# Recognition of a Bradyrhizobium AlpA family protein by an antibody Fv

The target was an AlpA family phage regulatory protein from Bradyrhizobium, and the starting design was an antibody Fv. Residues are numbered sequentially along each chain shown, not by an antibody numbering scheme.

Target sequence: MLEMDDTRKGPRRMLRIEQVLELVPVGRTTLMRMIERKEFPSGHFISPNKRVWYEDEIELWQGSLPAESRRKKSAQRRAKAGQLR

Starting design: VH: DVQLQESGPSLVKPSQTLSLTCSVTGDSDTSGSVSWIRKFPGNRLEYMGYVFGEPLSWYNPSLKSRISITRDTSKNQYYLDLNSVTTEDTATYYCANGGEMYWGQGTLVTVSA VL: DIVLTQSPATLSVTPGNSVSLSCRASQSVGDQLHWYQQKSHESPRLLIKAASTLQSGIPSRFSGSGSGTDFTLSINSVETEDFGMYFCQQSRGDQDTFGGGTKLEIK

Co-folded model of the target and the binder:
Amino acid sequence: MLEMDDTRKGPRRMLRIEQVLELVPVGRTTLMRMIERKEFPSGHFISPNKRVWYEDEIELWQGSLPAESRRKKSAQRRAKAGQLR
Amino acid sequence: DVQLQESGPSLVKPSQTLSLTCSVTGDSDTSGSVSWIRKFPGNRLEYMGYVFGEPLSWYNPSLKSRISITRDTSKNQYYLDLNSVTTEDTATYYCANGGEMYWGQGTLVTVSA
Amino acid sequence: DIVLTQSPATLSVTPGNSVSLSCRASQSVGDQLHWYQQKSHESPRLLIKAASTLQSGIPSRFSGSGSGTDFTLSINSVETEDFGMYFCQQSRGDQDTFGGGTKLEIK
């Protein structure tokens, strides 16, 4: 982890997957696939069966999303499909 | 499909910084993460780290004091910097998409005086 | 750290025979164990994802099985293009790790 704001002292809020899905509106299966592809933070196992995320990890992930590039690639794929007709 | 290409020097002197670039082209550039993996002489693979957004990076603890993985989203390029190299850092360096489905061809970096 | 131990380190086989390669994890990884092939002078190639899911373009003579800590890659009727290194990788833990590899070579 490159950098976290150390001026924030005290316990950090942990989220379970259900709470993460409220903040990141995808299906559970989609989220697990994103984790597998390293497109979403993998979280932390606090026990063998409990995976959590720190709330600030989700906030940072949201801030890193490239809106323009995703839009361009979708348009490029549709244009390419149309041309192959 | 995603295509990855490593570039950088093939020879680095001890104590210098090894700097490599991974250029990514293809369909998964918007949420893409890039991992760096190296293969030592003797066929051992080591997962070095990955990035999928600043400051969201993970580094292998064995490298944490020396490694930096960053990206330039405008160029869809990812950078590996490994400081203070020794001859034990001689390896073939690969970049891969975050799910390791797509790999670059690898670049051999030799660290010698 | 989850340690992956692959055995044998080297496996000599005559083409046409079948082989099994083992990967053992120091703690459970569920089904998050993946198999790669790497031939000389080539990049690693993903063969099997999540223990048993054969990837597109990979010959059906490859198969994977296992869960938890014990995993097997099987190659039915080995062909000459199959010789090279085989690695397992786990993605369940806090850091991804690779096994030490098995070299598949011609007998």

The Fv was centred on target Lys38, a loop residue just beyond a helix. Heavy-chain Tyr47 and Tyr50 lay against this lysine, heavy-chain Ser33 and Gly98 made hydrogen bonds with it, and heavy-chain Glu100 and light-chain Asp96 formed salt bridges to it. On one side, heavy-chain Phe52, Pro55 and Leu56 of CDR-H2 covered a hydrophobic patch made of target Phe40, Pro41, Leu60 and Trp61. On the other, light-chain Arg92 reached target Phe45 and Pro48, while light-chain Lys49 rested against target Glu36.

All structures and outcomes here come from prediction, not from an assay. Each mutant was built on, and compared with, the best design up to that point, called the baseline.

## 1. Heavy-chain T30I / light-chain Q32D

This pair seemed neutral for predicted binding, and the baseline stood. Heavy-chain Thr30 in CDR-H1 had only brushed target Arg70, and isoleucine found no lasting partner. In CDR-L1, light-chain position 32 exchanged a glancing contact with target Glu36 for one with target Arg51. The charges were now complementary, but no salt bridge formed.

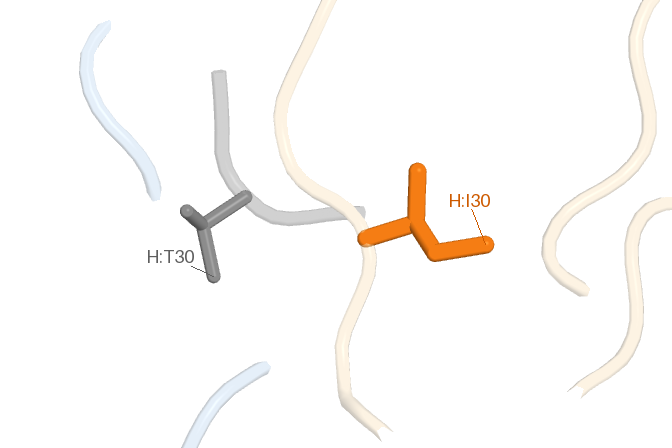
Heavy-chain T30I, with no target residue near enough to draw; in the close-ups, old side chains are gray, new ones orange and target residues blue. The close-ups each come from a single predicted structure, whose polar contacts are dashed; the text goes by what most predictions agree on, which may be fewer bonds.

## 2. Heavy-chain L56Y / light-chain D94Q

Predicted binding improved over the baseline, and both substitutions were carried forward. Heavy-chain Tyr56 kept the leucine's contacts with target Leu60 and Trp61 and extended to Pro41, as suits a broad ring on a hydrophobic surface. In CDR-L3, light-chain Asp94 had lacked a steady partner, whereas the longer, neutral glutamine lay against target His44 and hydrogen-bonded to it.

The pose also shifted. Heavy-chain Glu54 gained a backbone-to-backbone hydrogen bond with target Ser64 and a contact with Pro66. Heavy-chain Phe52 left target Phe40 and Pro41, and heavy-chain Pro55 left target Leu60. Either substitution, or both, could have produced the gain.

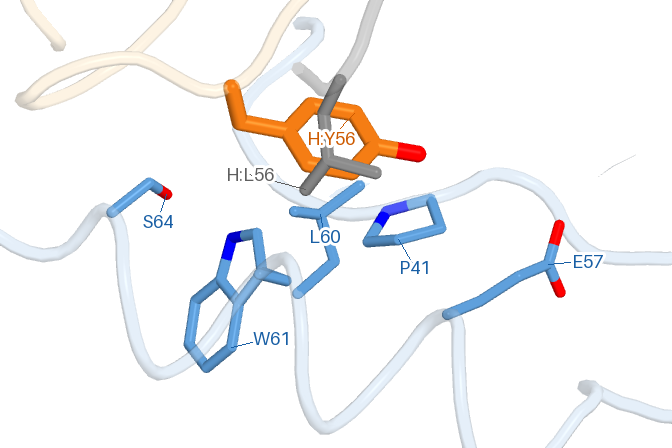
Heavy-chain L56Y with target Pro41, Glu57, Leu60, Trp61 and Ser64.

## 3. Heavy-chain Y50I / light-chain R92Y

With these substitutions in place, the target was predicted to be engaged far worse than by the baseline. The mutant could not be placed reliably, so its contacts were unknown. Heavy-chain Tyr50 had supported target Lys38, and light-chain Arg92 had lain against target Phe45 while hydrogen-bonding to the backbone of Pro48. Isoleucine lacks a flat face for a lysine chain, and tyrosine lacks arginine's flexible reach, but the two effects could not be separated.

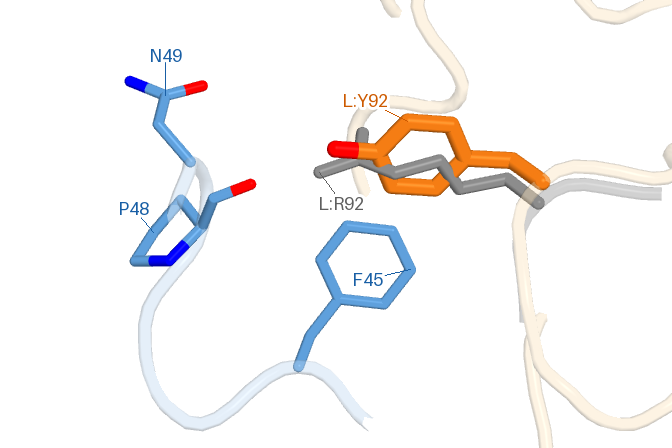
Light-chain R92Y laid onto the baseline pose, with target Phe45, Pro48 and Asn49.

## 4. Heavy-chain P55G / light-chain G30N

This mutant was a probable improvement in the model and became the baseline. Heavy-chain position 55 only grazed target Ser64, as proline or as glycine, and light-chain position 30 in CDR-L1 had no consistent contact in either form. The gains appeared elsewhere: light-chain Ser91 hydrogen-bonded to target Glu36, and the salt bridge from heavy-chain Glu100 to target Lys38 reappeared. Both substitutions changed backbone freedom and may have let the loops settle differently, though their own contacts did not explain the result.

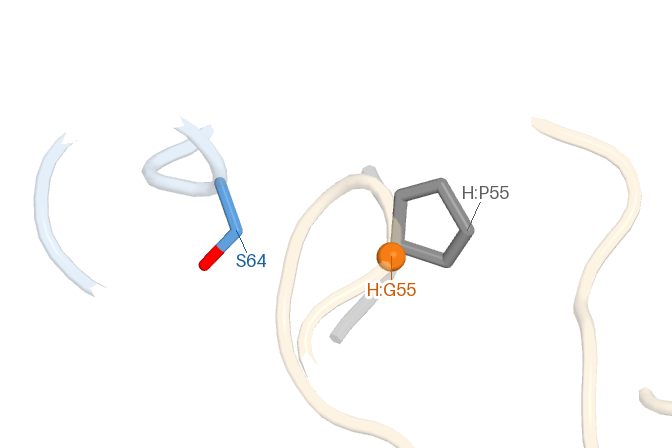
Heavy-chain P55G with target Ser64.

## 5. Heavy-chain S33Y / E100W

These substitutions seemed to hurt predicted binding and were dropped. Heavy-chain Ser33 had hydrogen-bonded to the backbone of target Arg37 and Lys38. Tyrosine spread across target Lys38, Phe40, Pro41 and Ser42, bonding instead to the backbone of Phe40 and Ser42. In CDR-H3, heavy-chain Trp100 replaced the salt bridge with packing against target Arg37 and Lys38. The Fv adopted a different pose, suggesting that the added bulk did not fit the original arrangement. Broader contact did not make a better design.

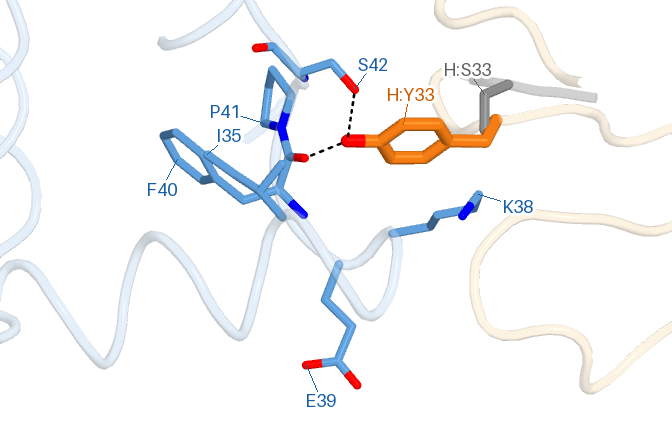
Heavy-chain S33Y with target Ile35, Lys38, Glu39, Phe40, Pro41 and Ser42.

## 6. Heavy-chain Y56F / light-chain R92G

Predicted binding deteriorated relative to the baseline, which was retained. Heavy-chain Phe56 covered target Pro41, Leu60 and Trp61 just as tyrosine had, and its backbone hydrogen-bonded to target Ser64. Light-chain Gly92, however, gave up the arginine's packing against target Phe45 and its hydrogen bonds to Asn49 and the Pro48 backbone, only skimming Phe45 and Arg51. The bond from light-chain Ser91 to target Glu36 also disappeared. Loss of the arginine was the likelier cause, although it was not tested alone.

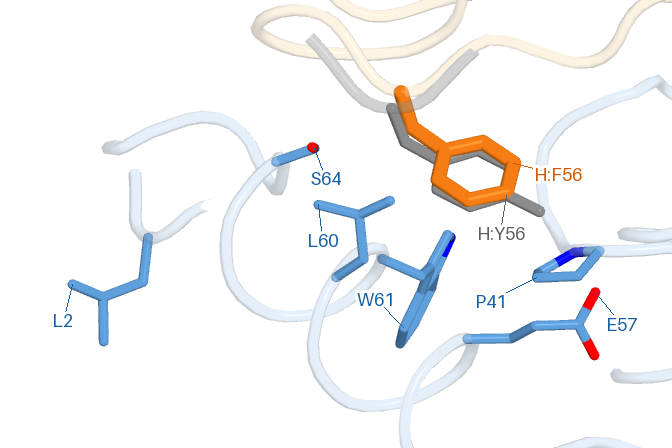
Heavy-chain Y56F with target Leu2, Pro41, Glu57, Leu60, Trp61 and Ser64.

## 7. Heavy-chain E100L

With E100L in place, the target was predicted to be engaged better, and the substitution joined the baseline. It removed a salt bridge to target Lys38, and the leucine made no stable contact of its own. The backbone of heavy-chain Gly98 regained its hydrogen bond to that lysine, while heavy-chain Ser31 lost contact with target Glu39.

With light-chain Asp96 already pairing with the lysine, another carboxylate may not have repaid the cost of shedding its water. By this reading, mutant 5 suffered more from bulk, at one position or both, than from the lost charge.

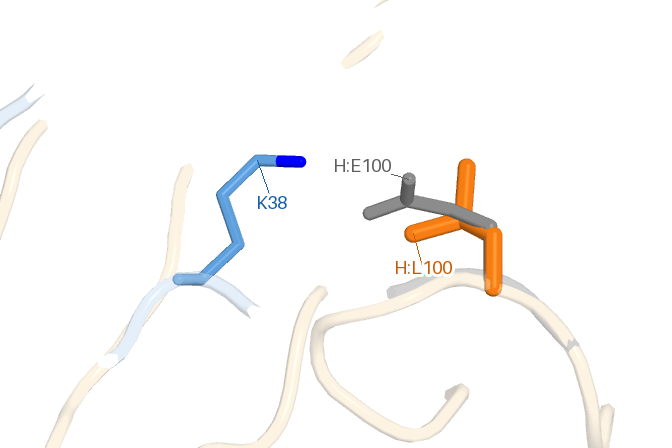
Heavy-chain E100L with target Lys38.

## 8. Heavy-chain D27S / S35D

The model indicated a large impairment, and the baseline was kept. Heavy-chain Asp27 had made only fleeting contact with target Lys73, and serine had no regular partner. Heavy-chain position 35 stayed at the margin of target Lys38, where aspartate formed no salt bridge. Meanwhile, heavy-chain Ser33 and Gly98 lost their hydrogen bonds with that lysine. An unpaired charge may have disturbed the pocket, although a contribution from D27S could not be excluded.

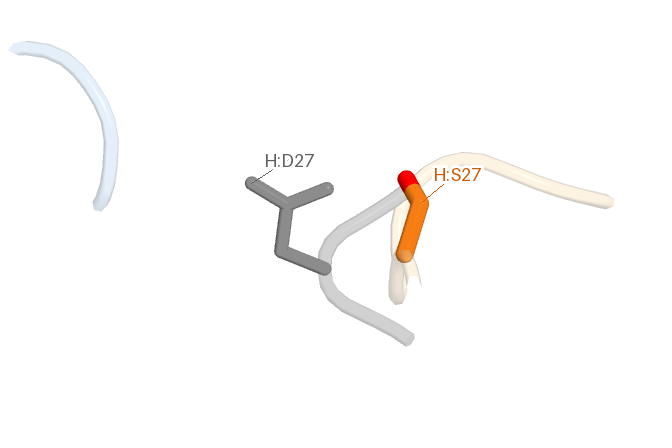
Heavy-chain D27S, with no target residue near enough to draw.

## 9. Heavy-chain F52S

This substitution seemed to weaken predicted binding and was not kept. Heavy-chain Phe52 had rested against target Glu39, Trp61, Leu65 and Pro66, whereas serine reached only Glu39. The backbone bond between heavy-chain Glu54 and target Ser64 was lost, as was a hydrogen bond from light-chain His34 to target Glu36. The ring therefore appeared both to cover hydrophobic surface and to steady the wider interface.

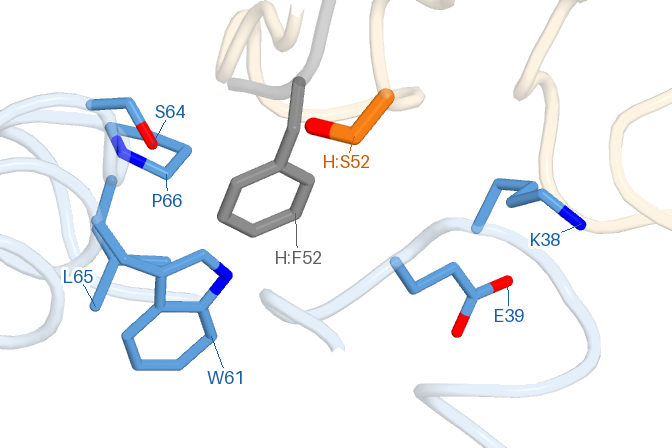
Heavy-chain F52S with target Lys38, Glu39, Trp61, Ser64, Leu65 and Pro66.

## 10. Heavy-chain G53N / light-chain Q94G

Predicted binding fell far below the baseline, and both substitutions were discarded. Heavy-chain Gly53 had sat lightly beside target Ser64 and Pro66. Asparagine hydrogen-bonded to the Ser64 backbone, but the pose shifted: heavy-chain Glu54 lost its bond and packing with target Ser64, and heavy-chain Phe52 left target Pro66. Light-chain Gly94 forfeited the glutamine's hydrogen bonds to target Ser42 and His44, keeping only a faint contact with Ser42. Both flanks were disturbed, so neither substitution could be singled out.

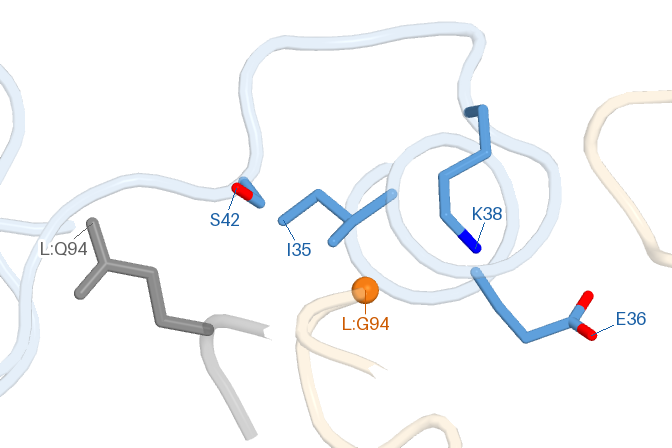
Light-chain Q94G with target Ile35, Glu36, Lys38 and Ser42.

## 11. Heavy-chain G32S / E54D

With this pair in place, predicted engagement was far poorer, and the baseline stood. No dependable pose emerged. Heavy-chain Gly32 had just grazed target Glu39, while heavy-chain Glu54 had lain against target Ser64 and Pro66, its backbone bonded to that of Ser64. Aspartate keeps the charge but shortens the side chain available for packing, and serine may have strained a CDR-H1 conformation suited to glycine. Both explanations remained conjectures.

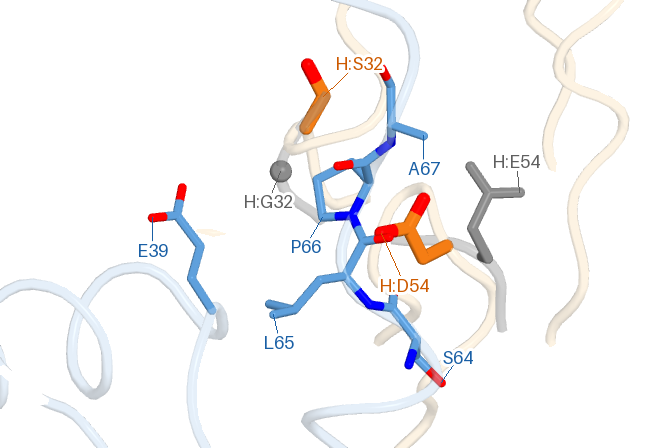
Heavy-chain E54D and G32S laid onto the baseline pose, with target Glu39, Ser64, Leu65, Pro66 and Ala67.

## 12. Heavy-chain Y50K / E54D

This mutant was a probable severe impairment in the model and was set aside. Its placement on the target was again uncertain. Y50K exchanged the ring beside target Lys38 for a like charge, and E54D again shortened the residue facing target Ser64 and Pro66. Replacing heavy-chain Tyr50 had also accompanied a steep decline in mutant 3, as had E54D in mutant 11. Both positions were thus suspect, but neither was isolated.

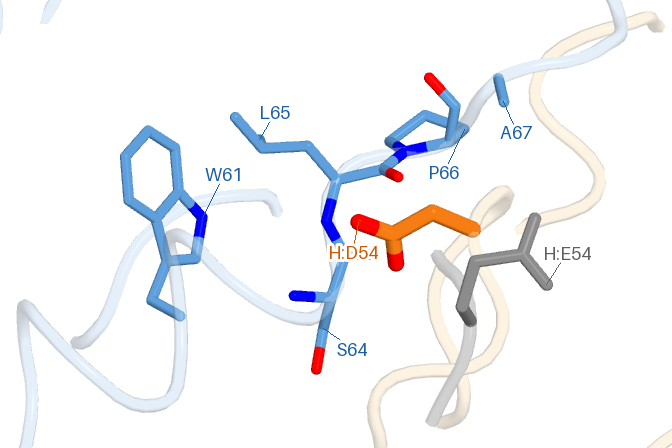
Heavy-chain E54D laid onto the baseline pose, with target Trp61, Ser64, Leu65, Pro66 and Ala67.

## 13. Heavy-chain S31T

S31T seemed to leave predicted binding unchanged and was not adopted. Heavy-chain Ser31 had only skirted target Pro66, and threonine made no persistent contact. The extra methyl group apparently had little to gain or disturb at this edge of CDR-H1.

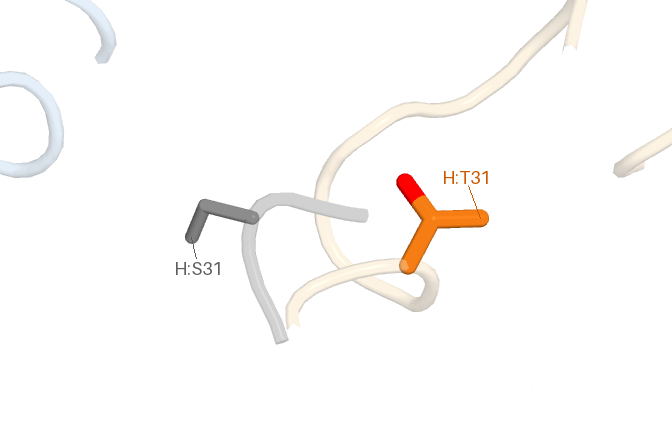
Heavy-chain S31T, with no target residue near enough to draw.

## 14. Light-chain D96S

Predicted binding deteriorated sharply, and the baseline was retained. Light-chain Asp96 in CDR-L3 had supplied the remaining salt bridge to target Lys38, and with serine there the model found no convincing pose. Because the substitution was made alone, the loss could be assigned to this position. Once heavy-chain Glu100 was gone, the enclosed lysine probably depended on this aspartate to balance its charge.

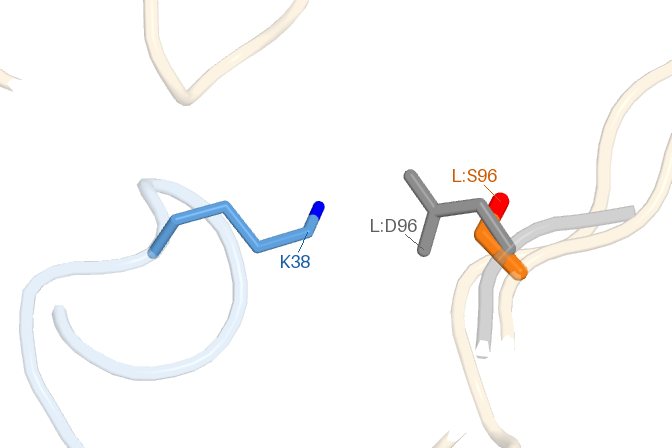
Light-chain D96S laid onto the baseline pose, with target Lys38.

## 15. Heavy-chain D29T

With D29T in place, the target was predicted to be engaged about as well as before, and the baseline stayed. Neither aspartate nor threonine at this CDR-H1 position held a contact with the target, so the charge appeared dispensable.

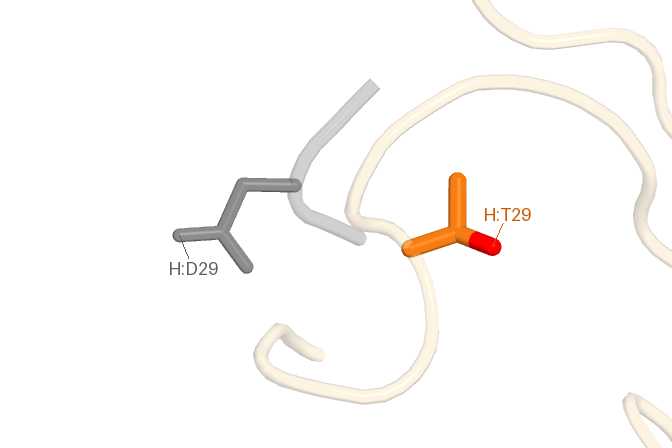
Heavy-chain D29T, with no target residue near enough to draw.

## The resulting design and what the target favored

The best design was mutant 7, which carried heavy-chain P55G/L56Y/E100L and light-chain G30N/D94Q. Its interface was modelled with confidence, and its predicted binding was far better than that of the start.

Final design: VH: DVQLQESGPSLVKPSQTLSLTCSVTGDSDTSGSVSWIRKFPGNRLEYMGYVFGEGYSWYNPSLKSRISITRDTSKNQYYLDLNSVTTEDTATYYCANGGLMYWGQGTLVTVSA VL: DIVLTQSPATLSVTPGNSVSLSCRASQSVNDQLHWYQQKSHESPRLLIKAASTLQSGIPSRFSGSGSGTDFTLSINSVETEDFGMYFCQQSRGQQDTFGGGTKLEIK

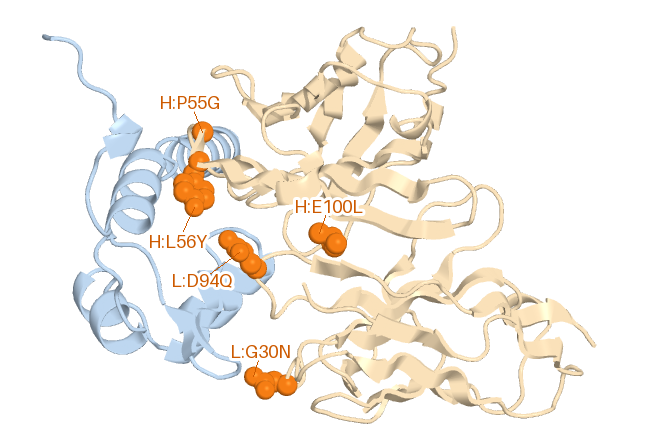
The final complex, with the target pale blue, the binder pale orange and side chains that differ from the start as orange spheres.

The predictions favored a pocket for target Lys38 with one well-placed carboxylate, light-chain Asp96. Heavy-chain Tyr47 and Tyr50 provided aromatic walls, and the small heavy-chain Ser33 and Gly98 provided hydrogen bonds. At heavy-chain position 100, leucine was preferred to another acid.

On one flank, the hydrophobic surface of target Pro41, Leu60, Trp61, Leu65 and Pro66 favored aromatic rings at heavy-chain positions 52 and 56, with heavy-chain Glu54 lying along target Ser64. On the other, the better designs offered long polar side chains: light-chain Gln94 for target His44, and light-chain Arg92 for target Phe45 and the Pro48 backbone. Target Glu36 was met by light-chain His34, Lys49 and Ser91.

The predictions argued most directly against replacing light-chain Asp96 or heavy-chain Phe52 with a small residue such as serine. Paired substitutions also cautioned against added bulk or charge around target Lys38, against changing heavy-chain Tyr50, Gly53 or Glu54, and against trimming the long CDR-L3 side chains. The substitutions tried at heavy-chain positions 29 to 31, on the rim, made little predicted difference.